Interviewer: The target is a NUDIX hydrolase from Candidatus Woesebacteria: MDFYDLPKGKALLVSQKALIKKQSRLLVLKNTTDNPQWELPGGLLEMGEDMESGLKREVKEETGIEISVEKLVATWDYWLESFRFKDNKVLDVRVIGLAYFCSKTGGKIKLSHEHSQYKWTTKRELLNLNLALNSKIAIKAYINNKF

The starting nanobody, numbered sequentially, is: QVQLQESGGGLVQAGGSLRLSCAASERIFGNTLMGWFRQGPGKEREFAAAILWVDDKTYYADSVKGRFTISRDNDKNTVYLQMNSLKPDDTAVYYCAARYVSRVRYVDRPEKYKYWGQGTQVTVSS

The two are predicted to dock like this:
Amino acid sequence: MDFYDLPKGKALLVSQKALIKKQSRLLVLKNTTDNPQWELPGGLLEMGEDMESGLKREVKEETGIEISVEKLVATWDYWLESFRFKDNKVLDVRVIGLAYFCSKTGGKIKLSHEHSQYKWTTKRELLNLNLALNSKIAIKAYINNKF
Amino acid sequence: QVQLQESGGGLVQAGGSLRLSCAASERIFGNTLMGWFRQGPGKEREFAAAILWVDDKTYYADSVKGRFTISRDNDKNTVYLQMNSLKPDDTAVYYCAARYVSRVRYVDRPEKYKYWGQGTQVTVSS
Repeated sequence: MDFYDLPKGKALLVSQKALIKKQSRLLVLKNTTDNPQWELPGGLLEMGEDMESGLKREVKEETGIEISVEKLVATWDYWLESFRFKDNKVLDVRVIGLAYFCSKTGGKIKLSHEHSQYKWTTKRELLNLNLALNSKIAIKAYINNKF
Repeated sequence: QVQLQESGGGLVQAGGSLRLSCAASERIFGNTLMGWFRQGPGKEREFAAAILWVDDKTYYADSVKGRFTISRDNDKNTVYLQMNSLKPDDTAVYYCAARYVSRVRYVDRPEKYKYWGQGTQVTVSS
């Protein structure tokens, strides 16, 4: 049995985003960074989670709502240099992004400290929002409605 | 660690056209801003054009708008600069450059780009 050497100083992460539709509107969240941008709910998959449970956990943590996870509709592949983790470790990271179509199944929105605002926005309004880079591909897929 | 290699430079008469290519040694990630800069004799390196890999958003210096077109071929890890209606003032060494972004800002600032090719000479004769 052969093993490949793992790259030193590098990591591979999986980021998941939820396209949560209610009627003709999509849920977006405004982050609390110095130059705030609008983004989709979601976050990093943890090592011990299956993908569906991980996305449900992130959405619940960030928004308080419950979802059903449906169809994968977008992917992306980003490279981030000198990414700082919470434990102050700094690595170059490759991020595989996955976006799923989701439906709200319960709960009331209560934002975490990571986001200052939310909105249920129309496709037209989305075109005018300052969108975070990690949400652009998924939102483009939603606007084009090819799934 | 990405390496960039330009090609397609040369001598052309004013009014003519050239297409520059820039091949990347590794896969170009979606959050990559690929740019073309140029440096004329006795001048500083200046912005010409850029493209954001993930959504094909393009950016142009005013001096080249309408004459130059940046494009990409994802399967070939290659960006192109189509240069039409060339003028003697377009004579320069043309450099391909790349940077990874978390936000798209300062597209035209050469000091923000980390990876550079060796350059290809374009000479426009009258």

Designer: Every structure and outcome here is computed, with nothing measured in a lab.

Interviewer: Should D55S, in the binder's CDR2, be avoided?

Designer: Yes, predicted binding drops. D55 only grazes the target's K136 and K140, yet serine leaves no reliable pose. Its negative charge may matter near those lysines.

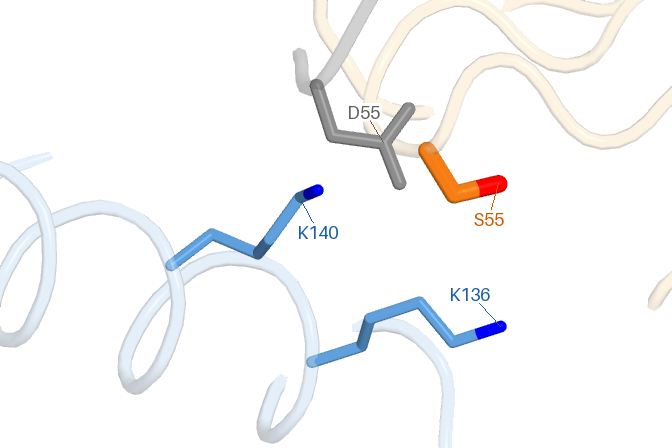
D55S beside target K136 and K140, with the old side chain gray, the new orange and target residues blue. The close-ups each come from a single predicted structure, whose polar contacts are dashed; the description keeps to bonds found in a majority of the models.

Interviewer: Is the CDR1 mutant with F29M and N31V worse than the reference, our best design so far?

Designer: Yes, far worse in prediction, with no dependable placement. F29 lies against target D77, Y78, W79 and R94. N31 packs against Y78 and hydrogen-bonds to W79's backbone, which valine's side chain cannot do. Either change could be responsible.

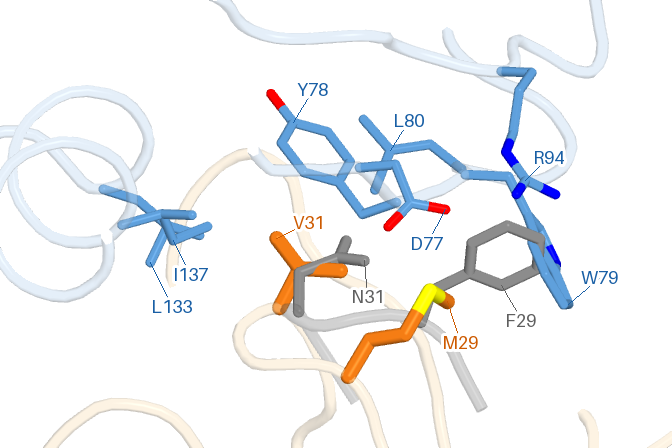
F29M and N31V near target D77, Y78, W79 and R94.

Interviewer: Could N31W, D55K, Y100I and R103L cost the binder some grip?

Designer: Yes, the modelled grip loosens greatly, and the pose becomes uncertain. In CDR3, Y100 packs against target W79 and E81, and R103 hydrogen-bonds to T33 and N35. D55K also puts positive charge near the target's lysines, but no single culprit emerges.

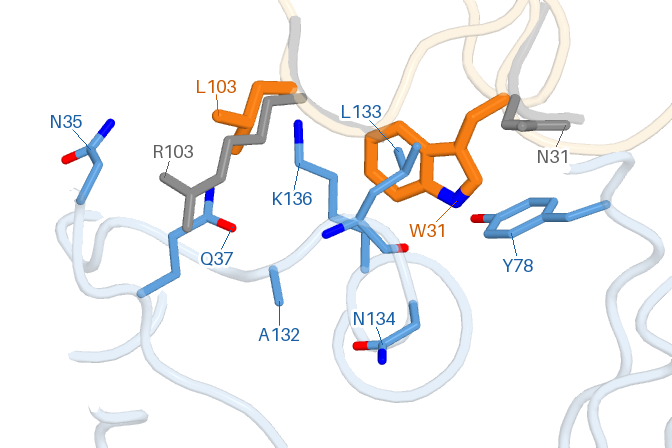
R103L and N31W overlaid on the earlier pose, near target N35, Q37 and Y78.

Interviewer: Does V54P compromise recognition?

Designer: Yes, predicted recognition suffers badly, leaving no convincing pose. V54 rests on the target's helical I137, and proline may distort CDR2 at this hydrophobic contact.

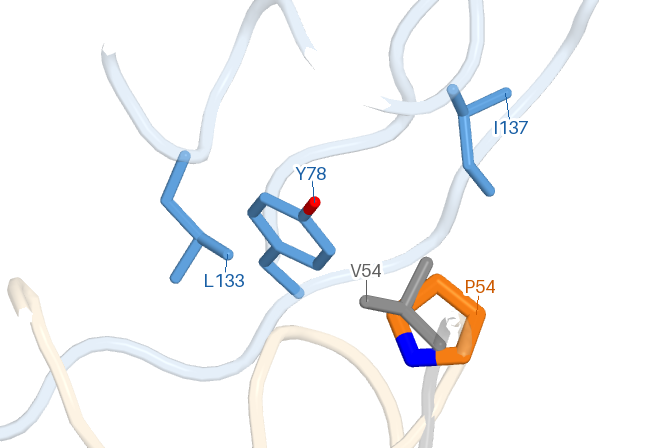
V54P overlaid on the earlier pose, near target Y78, L133 and I137.

Interviewer: Before I order N31Y, does it bind better or worse?

Designer: Much worse, the prediction says, with no settled pose. Tyrosine probably cannot reproduce asparagine's fit against target Y78 and bond to the W79 backbone.

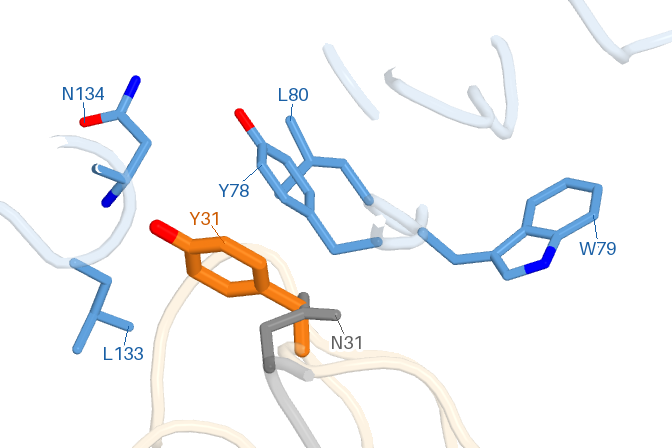
N31Y near target Y78, W79 and L133.

Interviewer: Should I avoid combining L52F, V54T, V101N and Y115W?

Designer: Yes, expected binding falls sharply, without a trustworthy pose. Binder L52 and V101 brush target L133, while Y115 hydrogen-bonds to target E81. Threonine and asparagine bring polarity to hydrophobic contacts, though the effects cannot be separated.

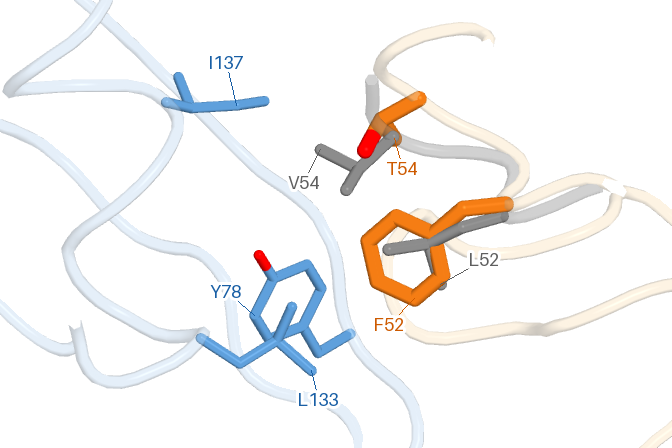
V54T and L52F overlaid on the earlier pose, near target L133 and I137.

Interviewer: Is D55A worse than the reference?

Designer: Yes, it is predicted to be worse, again with uncertain placement. Alanine and serine both remove the charge near target K136 and K140, suggesting that it helps.

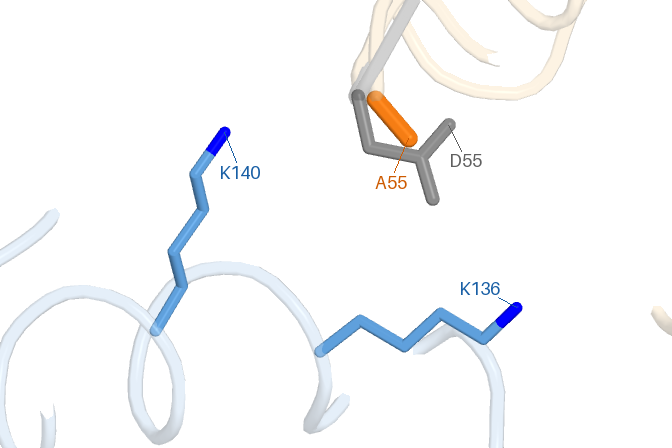
D55A overlaid on the earlier pose, beside target K136 and K140.

Interviewer: Could F29P with V101L weaken the grip?

Designer: No, the computed grip tightens, making this the reference. P29 keeps target Y78 from phenylalanine's broader contact, and L101 skims target L80 and L133. Binder G30 and R103 lose their hydrogen bonds, but V54 gains packing on target K136 and K140, and D55 on K136. The binder may sit better against that helix, though neither change is tested alone.

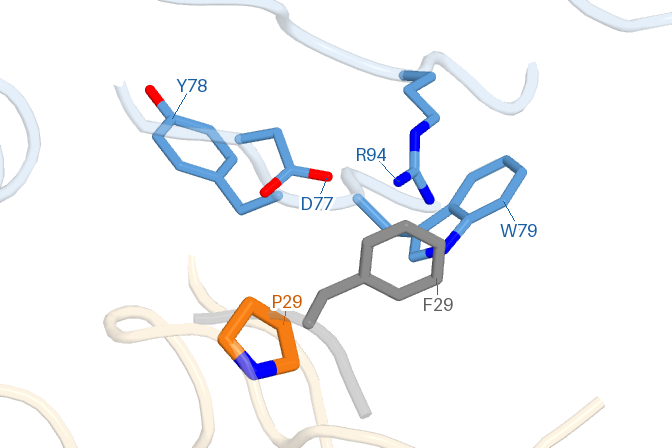
F29P beside target D77, Y78, W79 and R94.

Interviewer: Does N31D compromise recognition?

Designer: Yes, severely in the prediction, and no clear pose remains. N31 now touches target L133 as well as Y78 and W79. Aspartate is similar in size but charged, and lacks the amide hydrogens that may bond to W79's backbone.

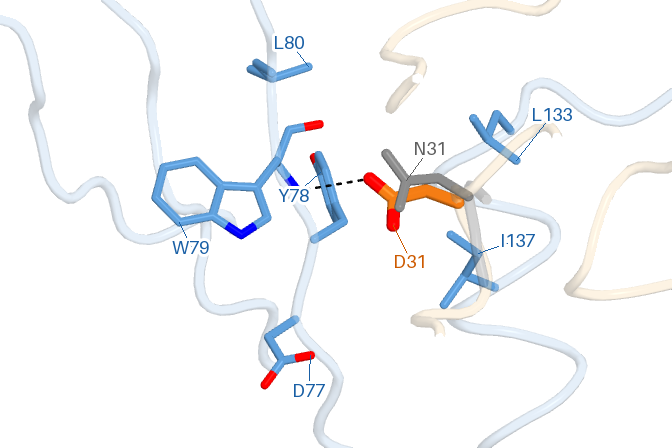
N31D near target Y78, W79 and L133.

Interviewer: If I order R105Y, should I expect better or worse binding?

Designer: Better; predicted binding improves, and it becomes the reference. Neither residue at this CDR3 position touches the target consistently, so contacts don't explain the gain.

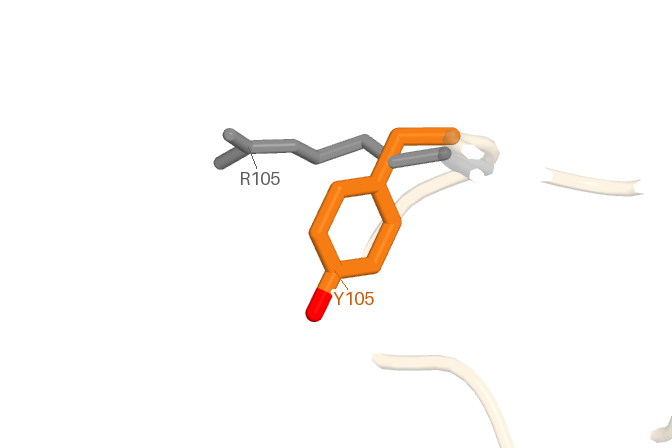
R105Y, with no target residue close enough to draw.

Interviewer: Should the mutant with P29W, L101I, S102R and R103I be avoided?

Designer: Yes, predicted binding drops steeply. W29 extends the contact with target Y78 and W79 to D77 and R94, I101 packs on L133, and R102 on L80 and F83. However, binder R103's salt bridge to target D34 disappears, as does V54's contact with K136. The added packing apparently cannot compensate.

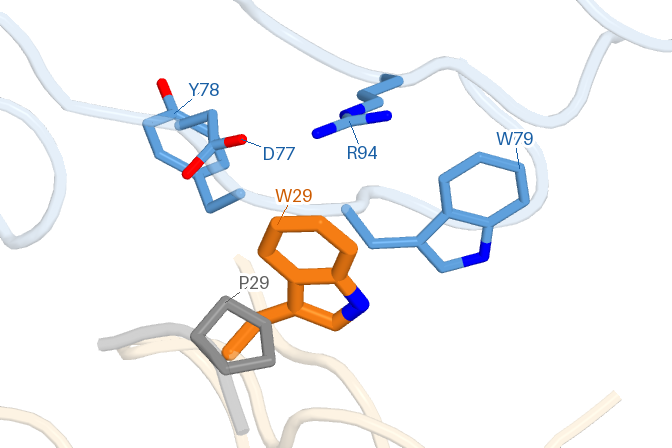
P29W beside target D77, Y78, W79 and R94.

Interviewer: Is R109E, in CDR3, worse than the reference?

Designer: Yes, far worse as modelled. This reverses a charge, but neither residue makes a lasting target contact, so the interface offers no explanation.

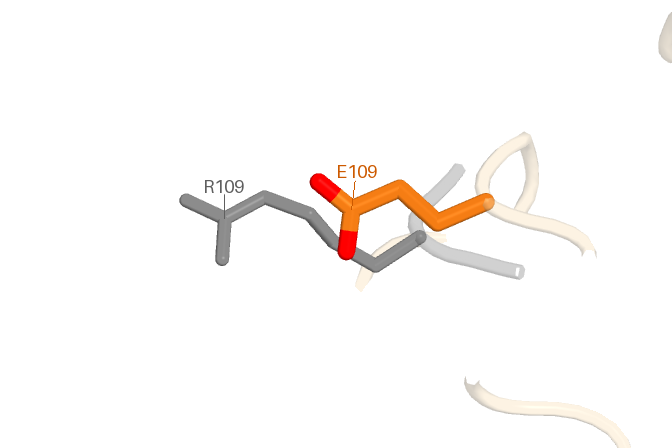
R109E, with no target residue close enough to draw.

Interviewer: Could V54I, Y100R, R103N and E111F cost some grip?

Designer: Yes, the predicted grip loosens drastically, with no reliable pose. The mutant alters V54's fit on the target helix, removes Y100's ring from target W79, and drops the charge pairing R103 with target D34. Binder E111 has no regular contact. Blame stays unassigned.

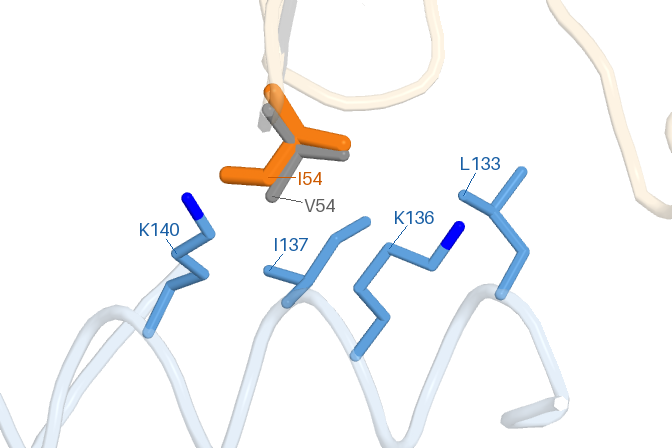
V54I, one of the combined changes, near target K136, I137 and K140.

Interviewer: Does V54I alone compromise recognition?

Designer: Yes, predicted recognition declines, though less severely. Isoleucine keeps target I137 and K140 and adds a backbone hydrogen bond to K140, but loses K136. Valine's size and shape seem to fit better.

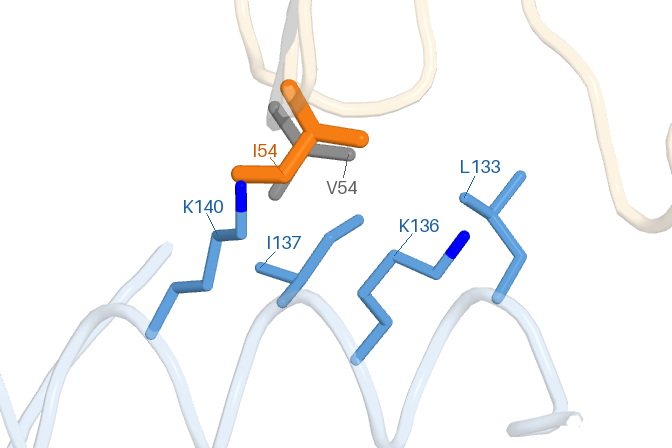
V54I beside target K136, I137 and K140.

Interviewer: Would an order combining N31I, L52R, V54Y and Y100W bind better or worse?

Designer: Far worse by prediction, with the pose unresolved. Isoleucine removes N31's amide, arginine brings charge near target L133, and larger side chains may crowd target I137 and W79. Any could contribute.

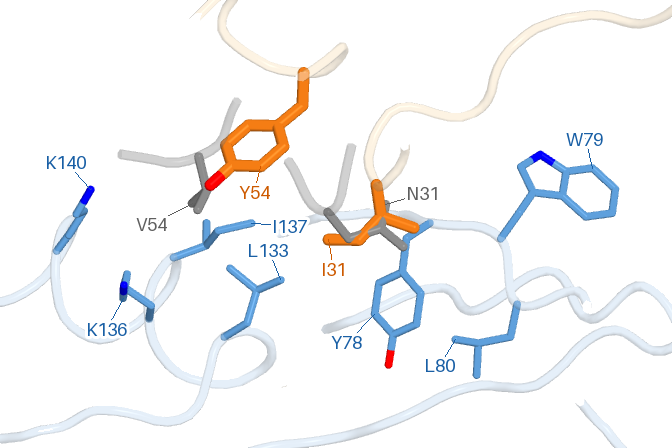
N31I and V54Y near target Y78, W79, I137 and K140.

Interviewer: Should G30D, V107T, R109E and Y115H together be avoided?

Designer: No, they boost predicted binding, giving a new reference. G30 scarcely reaches target I137, whereas D30 packs against I137 and K140 and forms a salt bridge with K140. H115 preserves tyrosine's packing and hydrogen bond with target E81. T107 and E109 make no steady contact.

Binder R27 gains target W79 and V54's backbone bonds to K140, although N31 loses L133 and framework R72 nears the like-charged K140. The salt bridge plausibly helps, but isn't isolated. Notably, R109E is carried along despite its poor showing alone.

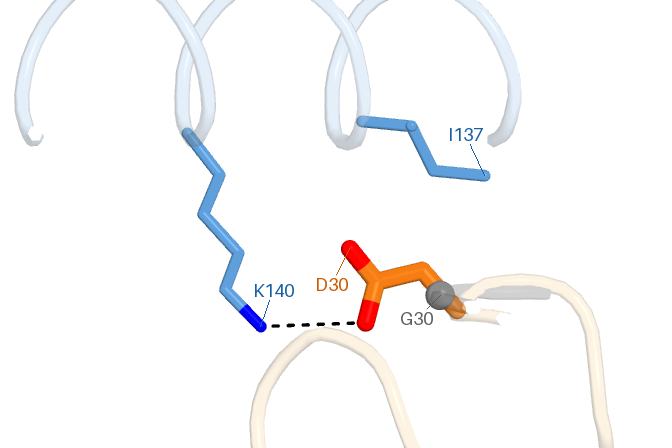
G30D beside target I137 and K140.

Interviewer: Is N31G with Y100I worse than the reference?

Designer: Yes, much worse in the model, with no credible pose. Both original side chains hydrogen-bond to target W79 and pack nearby, and neither replacement can supply that bond.

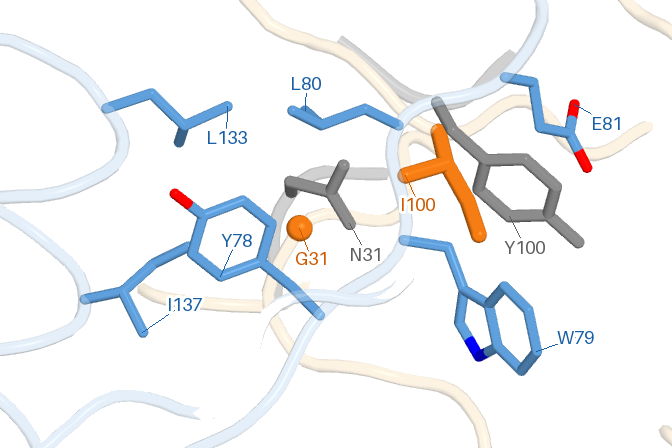
N31G and Y100I near target Y78, W79 and E81.

Interviewer: Could N31A loosen the grip?

Designer: Yes, the predicted grip loosens greatly. Alanine still touches target Y78 but loses the bond to W79's backbone, suggesting that packing alone is insufficient.

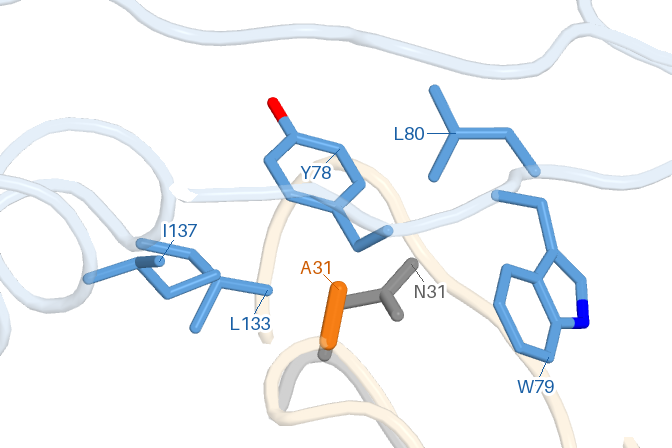
N31A near target Y78 and W79.

Interviewer: Which design comes out best?

Designer: The one carrying F29P, G30D, V101L, R105Y, V107T, R109E and Y115H. It is predicted to bind far better than the start, with a confidently modelled interface: QVQLQESGGGLVQAGGSLRLSCAASERIPDNTLMGWFRQGPGKEREFAAAILWVDDKTYYADSVKGRFTISRDNDKNTVYLQMNSLKPDDTAVYYCAARYLSRVYYTDEPEKYKHWGQGTQVTVSS

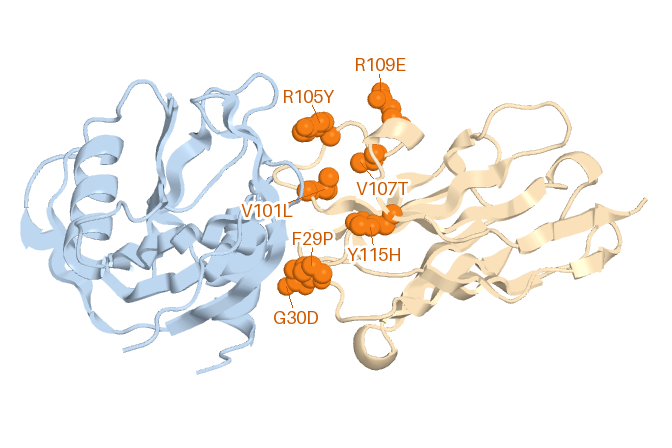
The final complex, target pale blue and binder pale orange, with changed side chains as orange spheres.

Interviewer: What does this target want from a binder?

Designer: The predictions favor covering two patches. Along the target's D77 to F83 stretch, they favor asparagine at binder 31, bonding to W79's backbone, and tyrosine at 100, against W79 and E81, though Y100 is only ever changed in combination. Binder R27 pairs with D77, P29 lies against Y78 and W79, S102 meets L80 and F83, and histidine or tyrosine at 115 hydrogen-bonds to E81.

On the target helix, they favor compact hydrophobic side chains flanked by acids: binder V54 on I137, V104 on L133, and D55 and D30 forming salt bridges with K136 and K140 respectively.

They argue against replacing binder N31, neutralizing D55, putting proline or isoleucine at 54, or assuming that extra bulk helps. Binder positions without steady contacts, such as 105 and 109, still matter and need judging alongside the other changes present.